Q: The target is a DUF4304 domain-containing protein from a marine sediment metagenome, possibly just one domain of it.

Target sequence: MAKYASTTTVAPEKSRGEIERVLKRYGADGFQYATQGNRAGVAFTVNKIMVKISLTLPSEADDEIRLDRWGGVDYESRIKNRLDQALRQRWRALFLVVKAKLESVESGIETFEEAFMPHMVIPTGEHAGKTVGEIMLPTFTRALESGVMPKLLEMG

Starting minibinder: MLKKIKAAQSALKKNKVLKGPEATYISPDGIEVKGTFDENNKPVEMTVDGEPFEDVLAEYKKEQQ

A model of the two together, with the target as the first chain:
């Protein structure tokens, strides 16, 4: 199955610029990204809600990037070309996902909070700085394994 | 100049959450803040549209006299 945005020629910095531009249109207070090795994070705030999305970047250690079709380590120039294309694909895919979520909100399919729920940053307290997803996913996963679902849906 | 100070403040606030050793922020006004941060999340080097933040801050303080 082909990866989302697998044929893009768009440079990562251009995709990051497009993310910033679409976020600005929806009232964000700017756009930040941070990198460490093969990990990246992006952050922005809309109406006092901070959103953080973490992603794993492709690296030269990935077999898909470092190995030729025979299973041996490829030439350095080929590895760098594959890494470049994989990085382009990764950032382009993120842009397309963020854009789609914002369009879903604009069209009324979901609220902003619904579209970004797993990525919303908890602002204070014991879990400050973590996302809703980081807090809730372990509990939800355990509930699925046990067959007992939390009563999270009885709000009214 | 105030916009540049506010952009730097926004970048610092977001990096408390991102905790990146390297981070780039782009404000709604197009101001670019680039920074590197040590293991304690303290800025080692930070620029605002390519200018060292120390210089931006010093110029702002002179204007506030």
């Amino acid at each position: 199955m082909a990866k989302y945005a697998s044929t893009t020629t768009v440079a990562p910095e251009k995709s990051r610029g497009e993310i910033e531009r679409v976020l600005k249109r929806y009232g964000a207070d700017g756009f930040q990204y941070a990198t460490q090795g093969n990990r990246a994070g992006v952050a922005f705030t809309v109406n006092k809600i901070m959103v953080k999305i973490s992603l794993t970047l492709p690296s030269e250690a990935d077999d898909e990037i470092r190995l030729d079709r025979w299973g041996g380590v490829d030439y350095e120039s080929r590895i760098k070309n594959r890494l470049d294309q994989a990085l382009r694909q990764r950032w382009r895919a993120l842009f397309l996902v963020v854009k789609a979520k914002l369009e879903s909100v604009e069209s009324g399919i979901e609220t902003f909070e619904e579209a970004f729920m797993p990525h919303m940053v908890i602002p204070t307290g014991e879990h400050a700085g973590k996302t809703v997803g980081e807090i809730m996913l372990p509990t939800f996963t355990r509930a699925l394994e046990s067959g007992v679902m939390p009563k999270l849906l009885e709000m009214g | 100049m105030l916009k540049k100070i506010k952009a730097a403040q926004s970048a610092l606030k977001k990096n408390k959450v991102l905790k990146g050793p390297e981070a780039t922020y782009i404000s709604p006004d197009g101001i670019e803040v680039k920074g590197t941060f040590d293991e304690n999340n303290k800025p080692v080097e930070m620029t605002v549209d390519g200018e060292p933040f120390e210089d931006v801050l010093a110029e702002y303080k002179k204007e506030q006299q």

A: All structures and effects on binding described here are computed predictions, not measurements.

Q: The binder's strand residue Tyr25 hydrogen-bonds to the backbone of target Asp29 and rests against Gly30 and Gln32. What does Tyr25 to Arg do?

A: The variant ranks far worse, with no reliable placement on the target. The ring's packing may matter in this starting sequence.

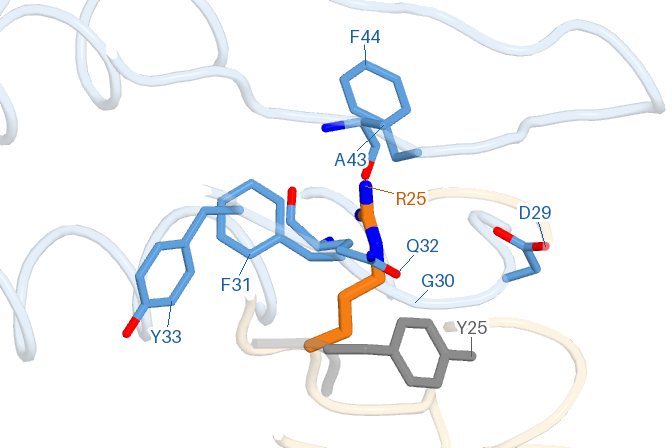
Tyr25 to Arg, overlaid on the earlier pose near target Asp29 and Gln32, with the old side chain gray, the new one orange and target residues blue. The close-ups each come from a single predicted structure, whose polar contacts are dashed; the text follows the consensus of the predictions, so the two can differ.

Q: In the binder's helix, Lys14 forms a salt bridge with target Asp29 and touches Gln32, Ala43 and Phe44. What about Lys14 to Gln with Tyr25 to Leu?

A: This is a far poorer predicted binder, and its position is uncertain. Both side chains lose their means of bonding to Asp29 as before, but their effects cannot be separated.

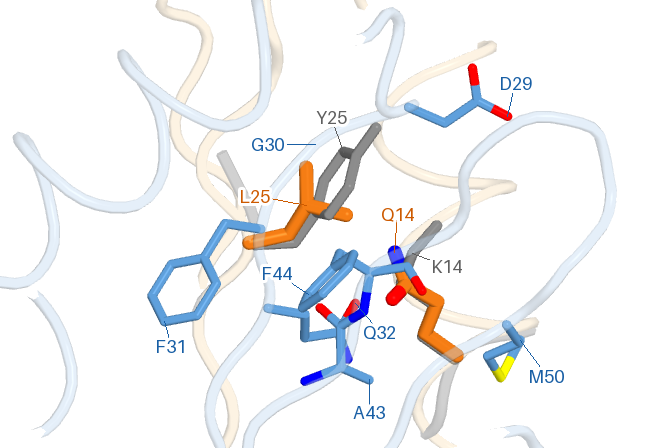
Lys14 to Gln and Tyr25 to Leu near target Asp29, Gln32 and Phe44.

Q: The backbone of binder Ala11, in the helix, bonds to target Gln32, while Thr24 pairs with and leans on target Tyr33. How do Ala11 to Asp and Thr24 to Gln fare?

A: The modelled interface deteriorates sharply, leaving no trustworthy arrangement. Either change could be responsible; aspartate, for one, tends to destabilize helices.

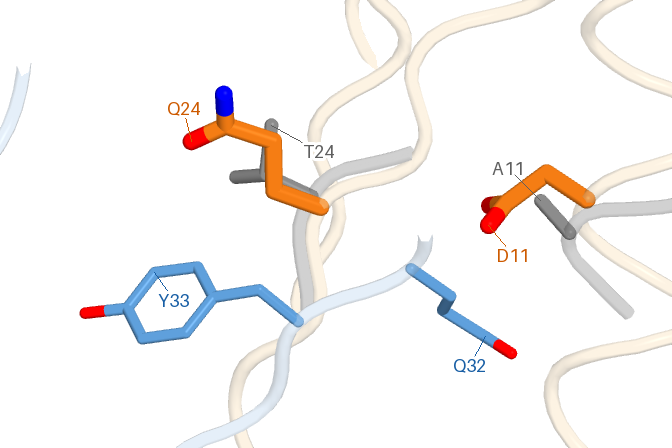
Ala11 to Asp and Thr24 to Gln beside target Gln32 and Tyr33.

Q: Pro21, at the start of the binder's strand, lies against target Gln36. What comes of Pro21 to Asp?

A: It ranks better and becomes the best design so far. Asp21 keeps that contact, hydrogen-bonds to Gln36 and pairs its backbone with target Thr35, although binder Leu18 loses touch with target Tyr33. Proline lacks a backbone NH, so replacing it probably lets the strand pairing extend.

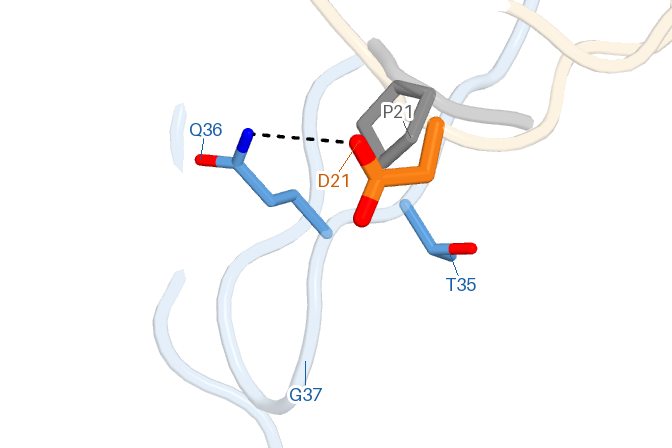
Pro21 to Asp beside target Thr35 and Gln36.

Q: The binder's helical Leu18 nestles among target Gln32, Ala34, Gly41, Val42, Ala43 and Lys52. Suppose Leu18 to Gln accompanies Asp21 to Tyr, at the position bonding to Thr35 and Gln36?

A: The pair is predicted to impair binding greatly, and no dependable complex emerges. A polar amide may suit that largely nonpolar patch poorly, though the tyrosine could also contribute.

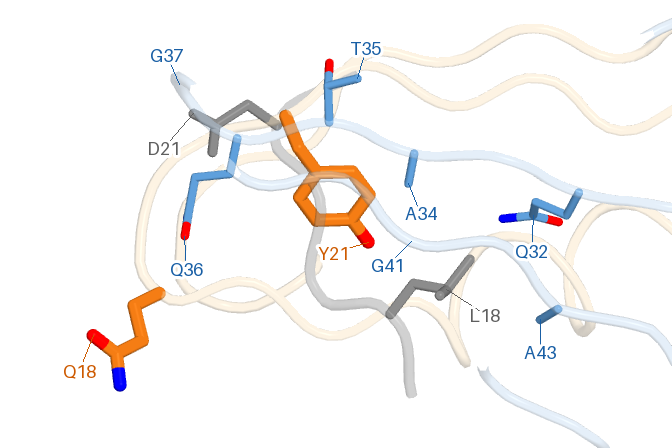
Leu18 to Gln and Asp21 to Tyr, overlaid on the earlier pose near target Ala34, Gln36 and Ala43.

Q: And Lys14 to Glu alone, at the binder's salt bridge with target Asp29?

A: It ranks far worse, without a convincing docked position. Reversing the charge likely turns attraction to Asp29 into repulsion.

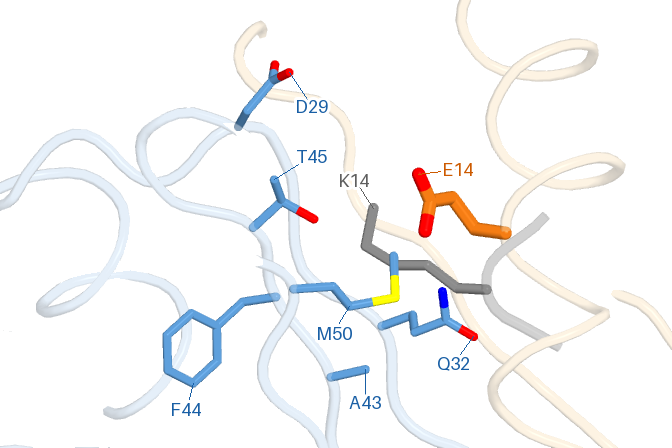
Lys14 to Glu near target Asp29, Ala43 and Phe44.

Q: Ala23, in the binder's strand, sits against target Gln32 and Ala34. What happens with Ala23 to Tyr?

A: Predicted binding is impaired severely. Tyr23 hydrogen-bonds to Gln32 but leaves Ala34. Binder Leu18 regains target Tyr33, yet binder Ala11 loses its bond to Gln32, and Lys14 comes away from target Ala43 and Phe44. The large ring seems to displace the helix.

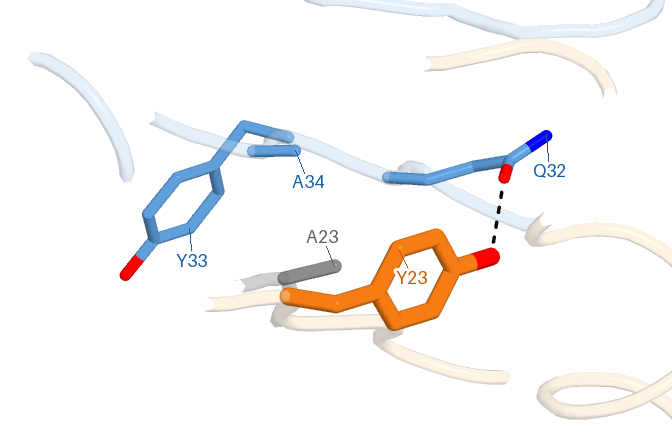
Ala23 to Tyr beside target Gln32 and Ala34.

Q: Binder Ala11 and Glu22 bond through their backbones to target Gln32 and Thr35, respectively. What about Ala11 to Met with Glu22 to His?

A: The modelled interface improves, making this the best design so far. Both backbone bonds persist and Met11 adds packing against Gln32, even as binder Lys14 and Tyr25 lose their bonds to target Asp29 and Ala23 leaves Gln32. The added packing may help, but neither change is tested alone.

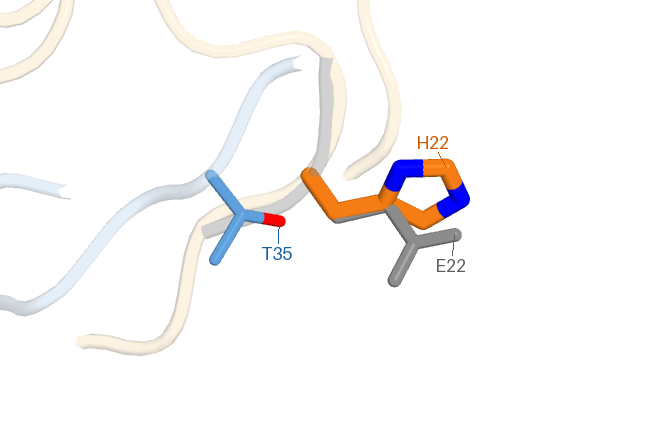
Glu22 to His beside target Thr35.

Q: Binder Asp21 pairs with target Thr35 and hydrogen-bonds to Gln36. How does Asp21 to Glu compare?

A: It ranks about the same, so Asp21 stays. Glu21 keeps the backbone pairing and still touches Gln36 without bonding to it, suggesting that this hydrogen bond is dispensable.

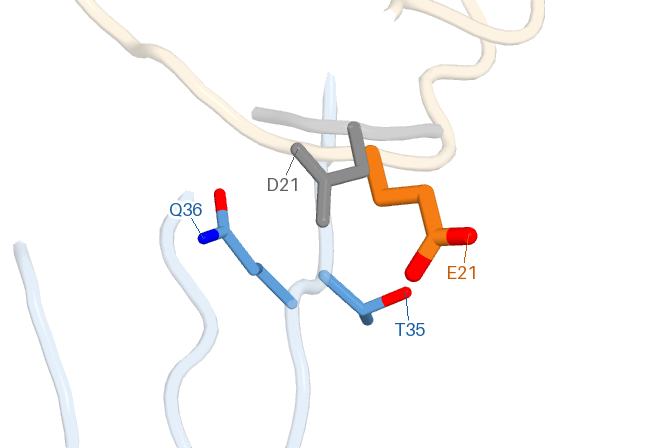
Asp21 to Glu beside target Thr35 and Gln36.

Q: Binder Tyr25 now just rests on target Gly30 and Gln32. What does Tyr25 to Lys give?

A: A far poorer predicted binder, with no credible placement. A positive charge near target Asp29 is apparently not enough to replace the ring.

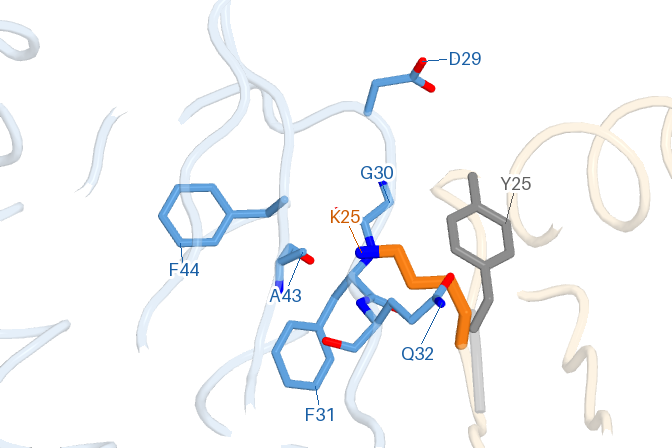
Tyr25 to Lys, overlaid on the earlier pose near target Asp29, Gly30 and Gln32.

Q: Gly20, in a binder loop, only grazes target Ala34, Thr35 and Gln36. What follows from Gly20 to Thr?

A: The modelled interface deteriorates greatly. Thr20 settles against Ala34 and Thr35, and binder Lys14 and Tyr25 recover their bonds to target Asp29. However, binder Leu18 loses target Ala34 and Val42, and Asp21 its bond to Gln36. The branched side chain may crowd Leu18 or strain the loop.

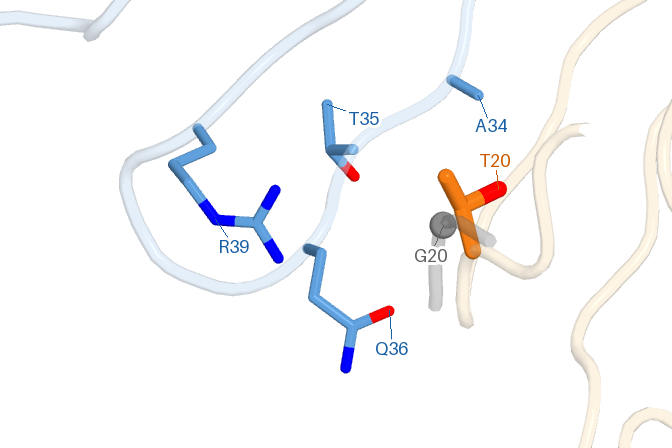
Gly20 to Thr near target Ala34, Thr35 and Gln36.

Q: With binder Tyr25 still against target Gly30 and Gln32, what does Tyr25 to Arg do in the current sequence?

A: This time it ranks better and becomes the best design so far. Arg25 forms a salt bridge with Asp29, bonds to its backbone and touches Gln32. Binder Lys14 regains its salt bridge, bonds to target Thr45 and reaches Met50, while the Asp21 bond to Gln36 and binder Pro28's contact with Gly30 disappear.

Arginine's broad, charged tip can donate hydrogen bonds in more directions than lysine's, which may suit Asp29. Since the same change ranks far worse in the starting design, its benefit evidently depends on one or more of Met11, Asp21 and His22.

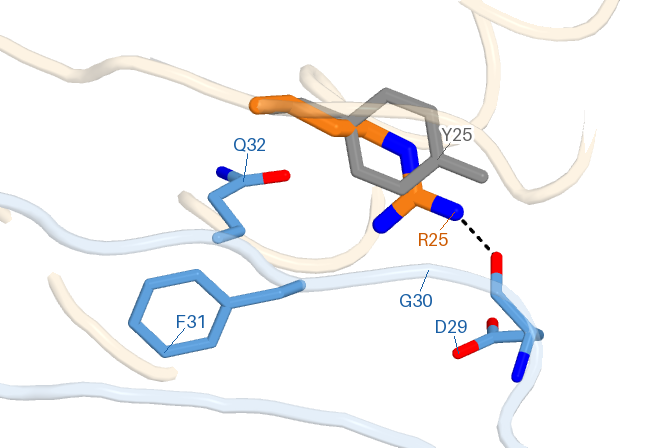
Tyr25 to Arg beside target Asp29 and Gln32.

Q: What about Arg25 to Met, where the binder now holds target Asp29 and touches Gln32?

A: That is a poorer predicted binder. Met25 keeps the Gln32 contact but loses the bonds to Asp29. Binder Ala23 regains Gln32, while Lys14 lets go of target Thr45 and Met50. Nonpolar length seems no substitute for arginine's polar tip.

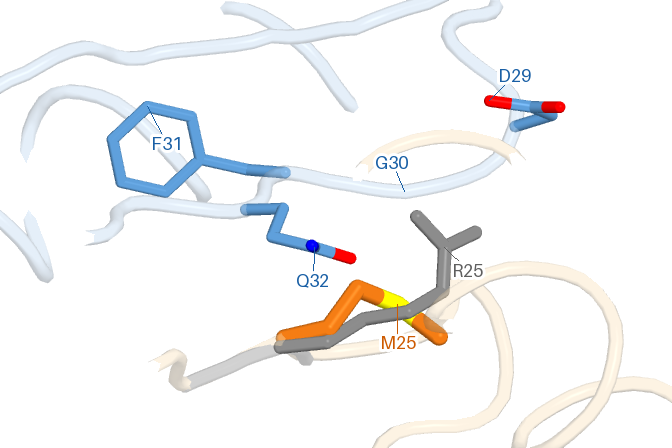
Arg25 to Met beside target Asp29 and Gln32.

Q: Binder Thr24 pairs its backbone with target Tyr33 and lies against it. How does Thr24 to Tyr fare?

A: It ranks worse. Tyr24 makes the same contacts, so they do not explain the drop.

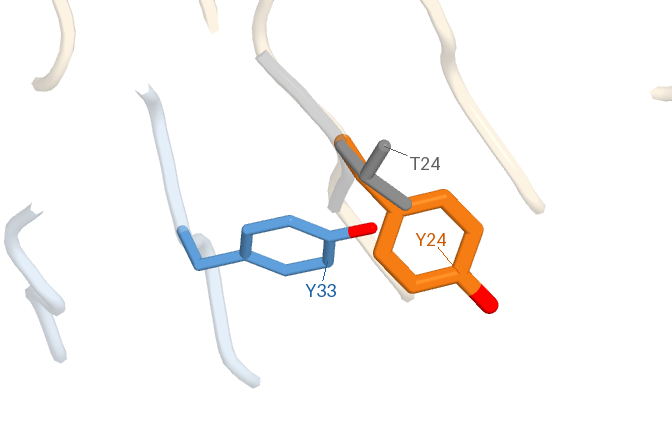
Thr24 to Tyr beside target Tyr33.

Q: Asn15, in the binder's helix, only brushes target Gln32 and Ala34. What is the effect of Asn15 to Asp?

A: It is predicted to impair binding severely, and the binder's location becomes uncertain. Such light contacts offer little explanation, though a charge may be costly in a partly enclosed spot.

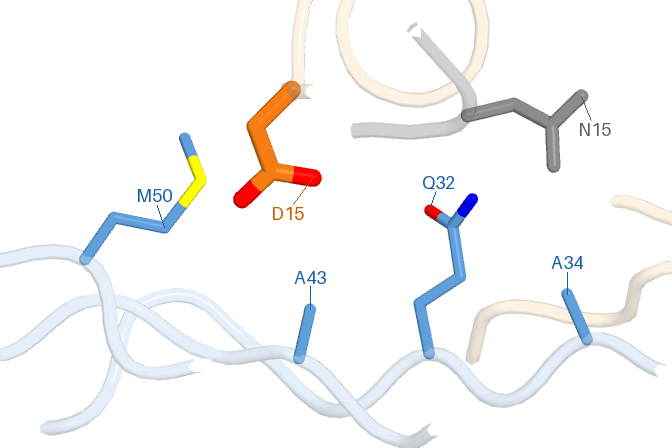
Asn15 to Asp, overlaid on the earlier pose near target Gln32 and Ala34.

Q: Binder Met11 bonds through its backbone to target Gln32, and Arg25 holds Asp29. What about Met11 to Leu with Arg25 to Ala?

A: The modelled interface deteriorates. Leu11 keeps the backbone bond and both new residues touch Gln32, but position 25 no longer bonds to Asp29, and binder Lys14 loses target Thr45. The resemblance to the Met25 variant points to the missing arginine, though Leu11 may contribute.

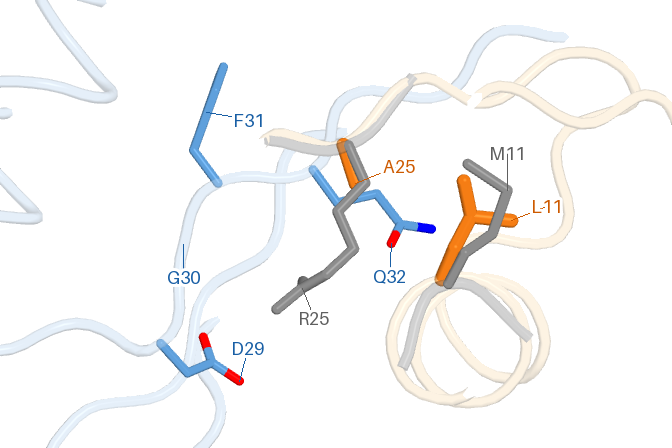
Met11 to Leu and Arg25 to Ala near target Asp29 and Gln32.

Q: Which design is best overall?

A: The one carrying Ala11 to Met, Pro21 to Asp, Glu22 to His and Tyr25 to Arg. It is a far better predicted binder than the start, with a confidently modelled interface.

Final sequence: MLKKIKAAQSMLKKNKVLKGDHATRISPDGIEVKGTFDENNKPVEMTVDGEPFEDVLAEYKKEQQ

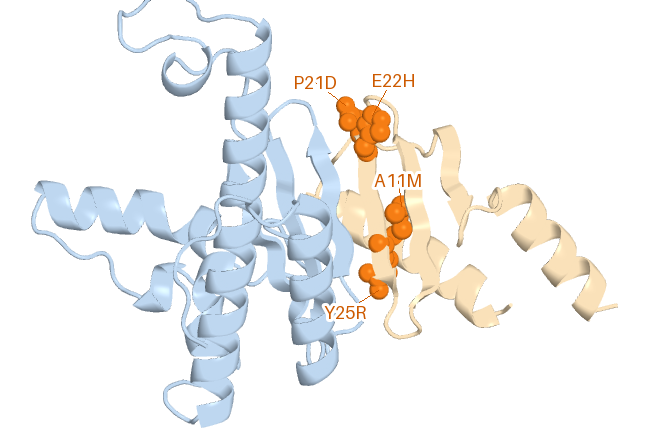
The whole final complex, with the target pale blue, the binder pale orange and side chains that differ from the start as orange spheres.

Q: What does this target want from a binder?

A: The predictions favor a strand pairing with target Phe31, Tyr33 and Thr35 through binder positions 21, 22, 24 and 26, with Asp or Glu rather than Pro at 21, and Thr rather than Tyr at 24. Alongside it, they favor a helix with nonpolar Leu18 on the patch around target Ala34 and Ala43, and Val17, never varied, against target Met50 and Val121.

Target Asp29 is best met by binder Lys14 and Arg25, the latter given Met11, Asp21 and His22; Lys, Met and Ala at 25 all appear in poorer variants. The predictions argue against negative charge at binder positions 14 and 15, and against added bulk at Gly20 and Ala23, where new contacts come at the expense of the helix's packing.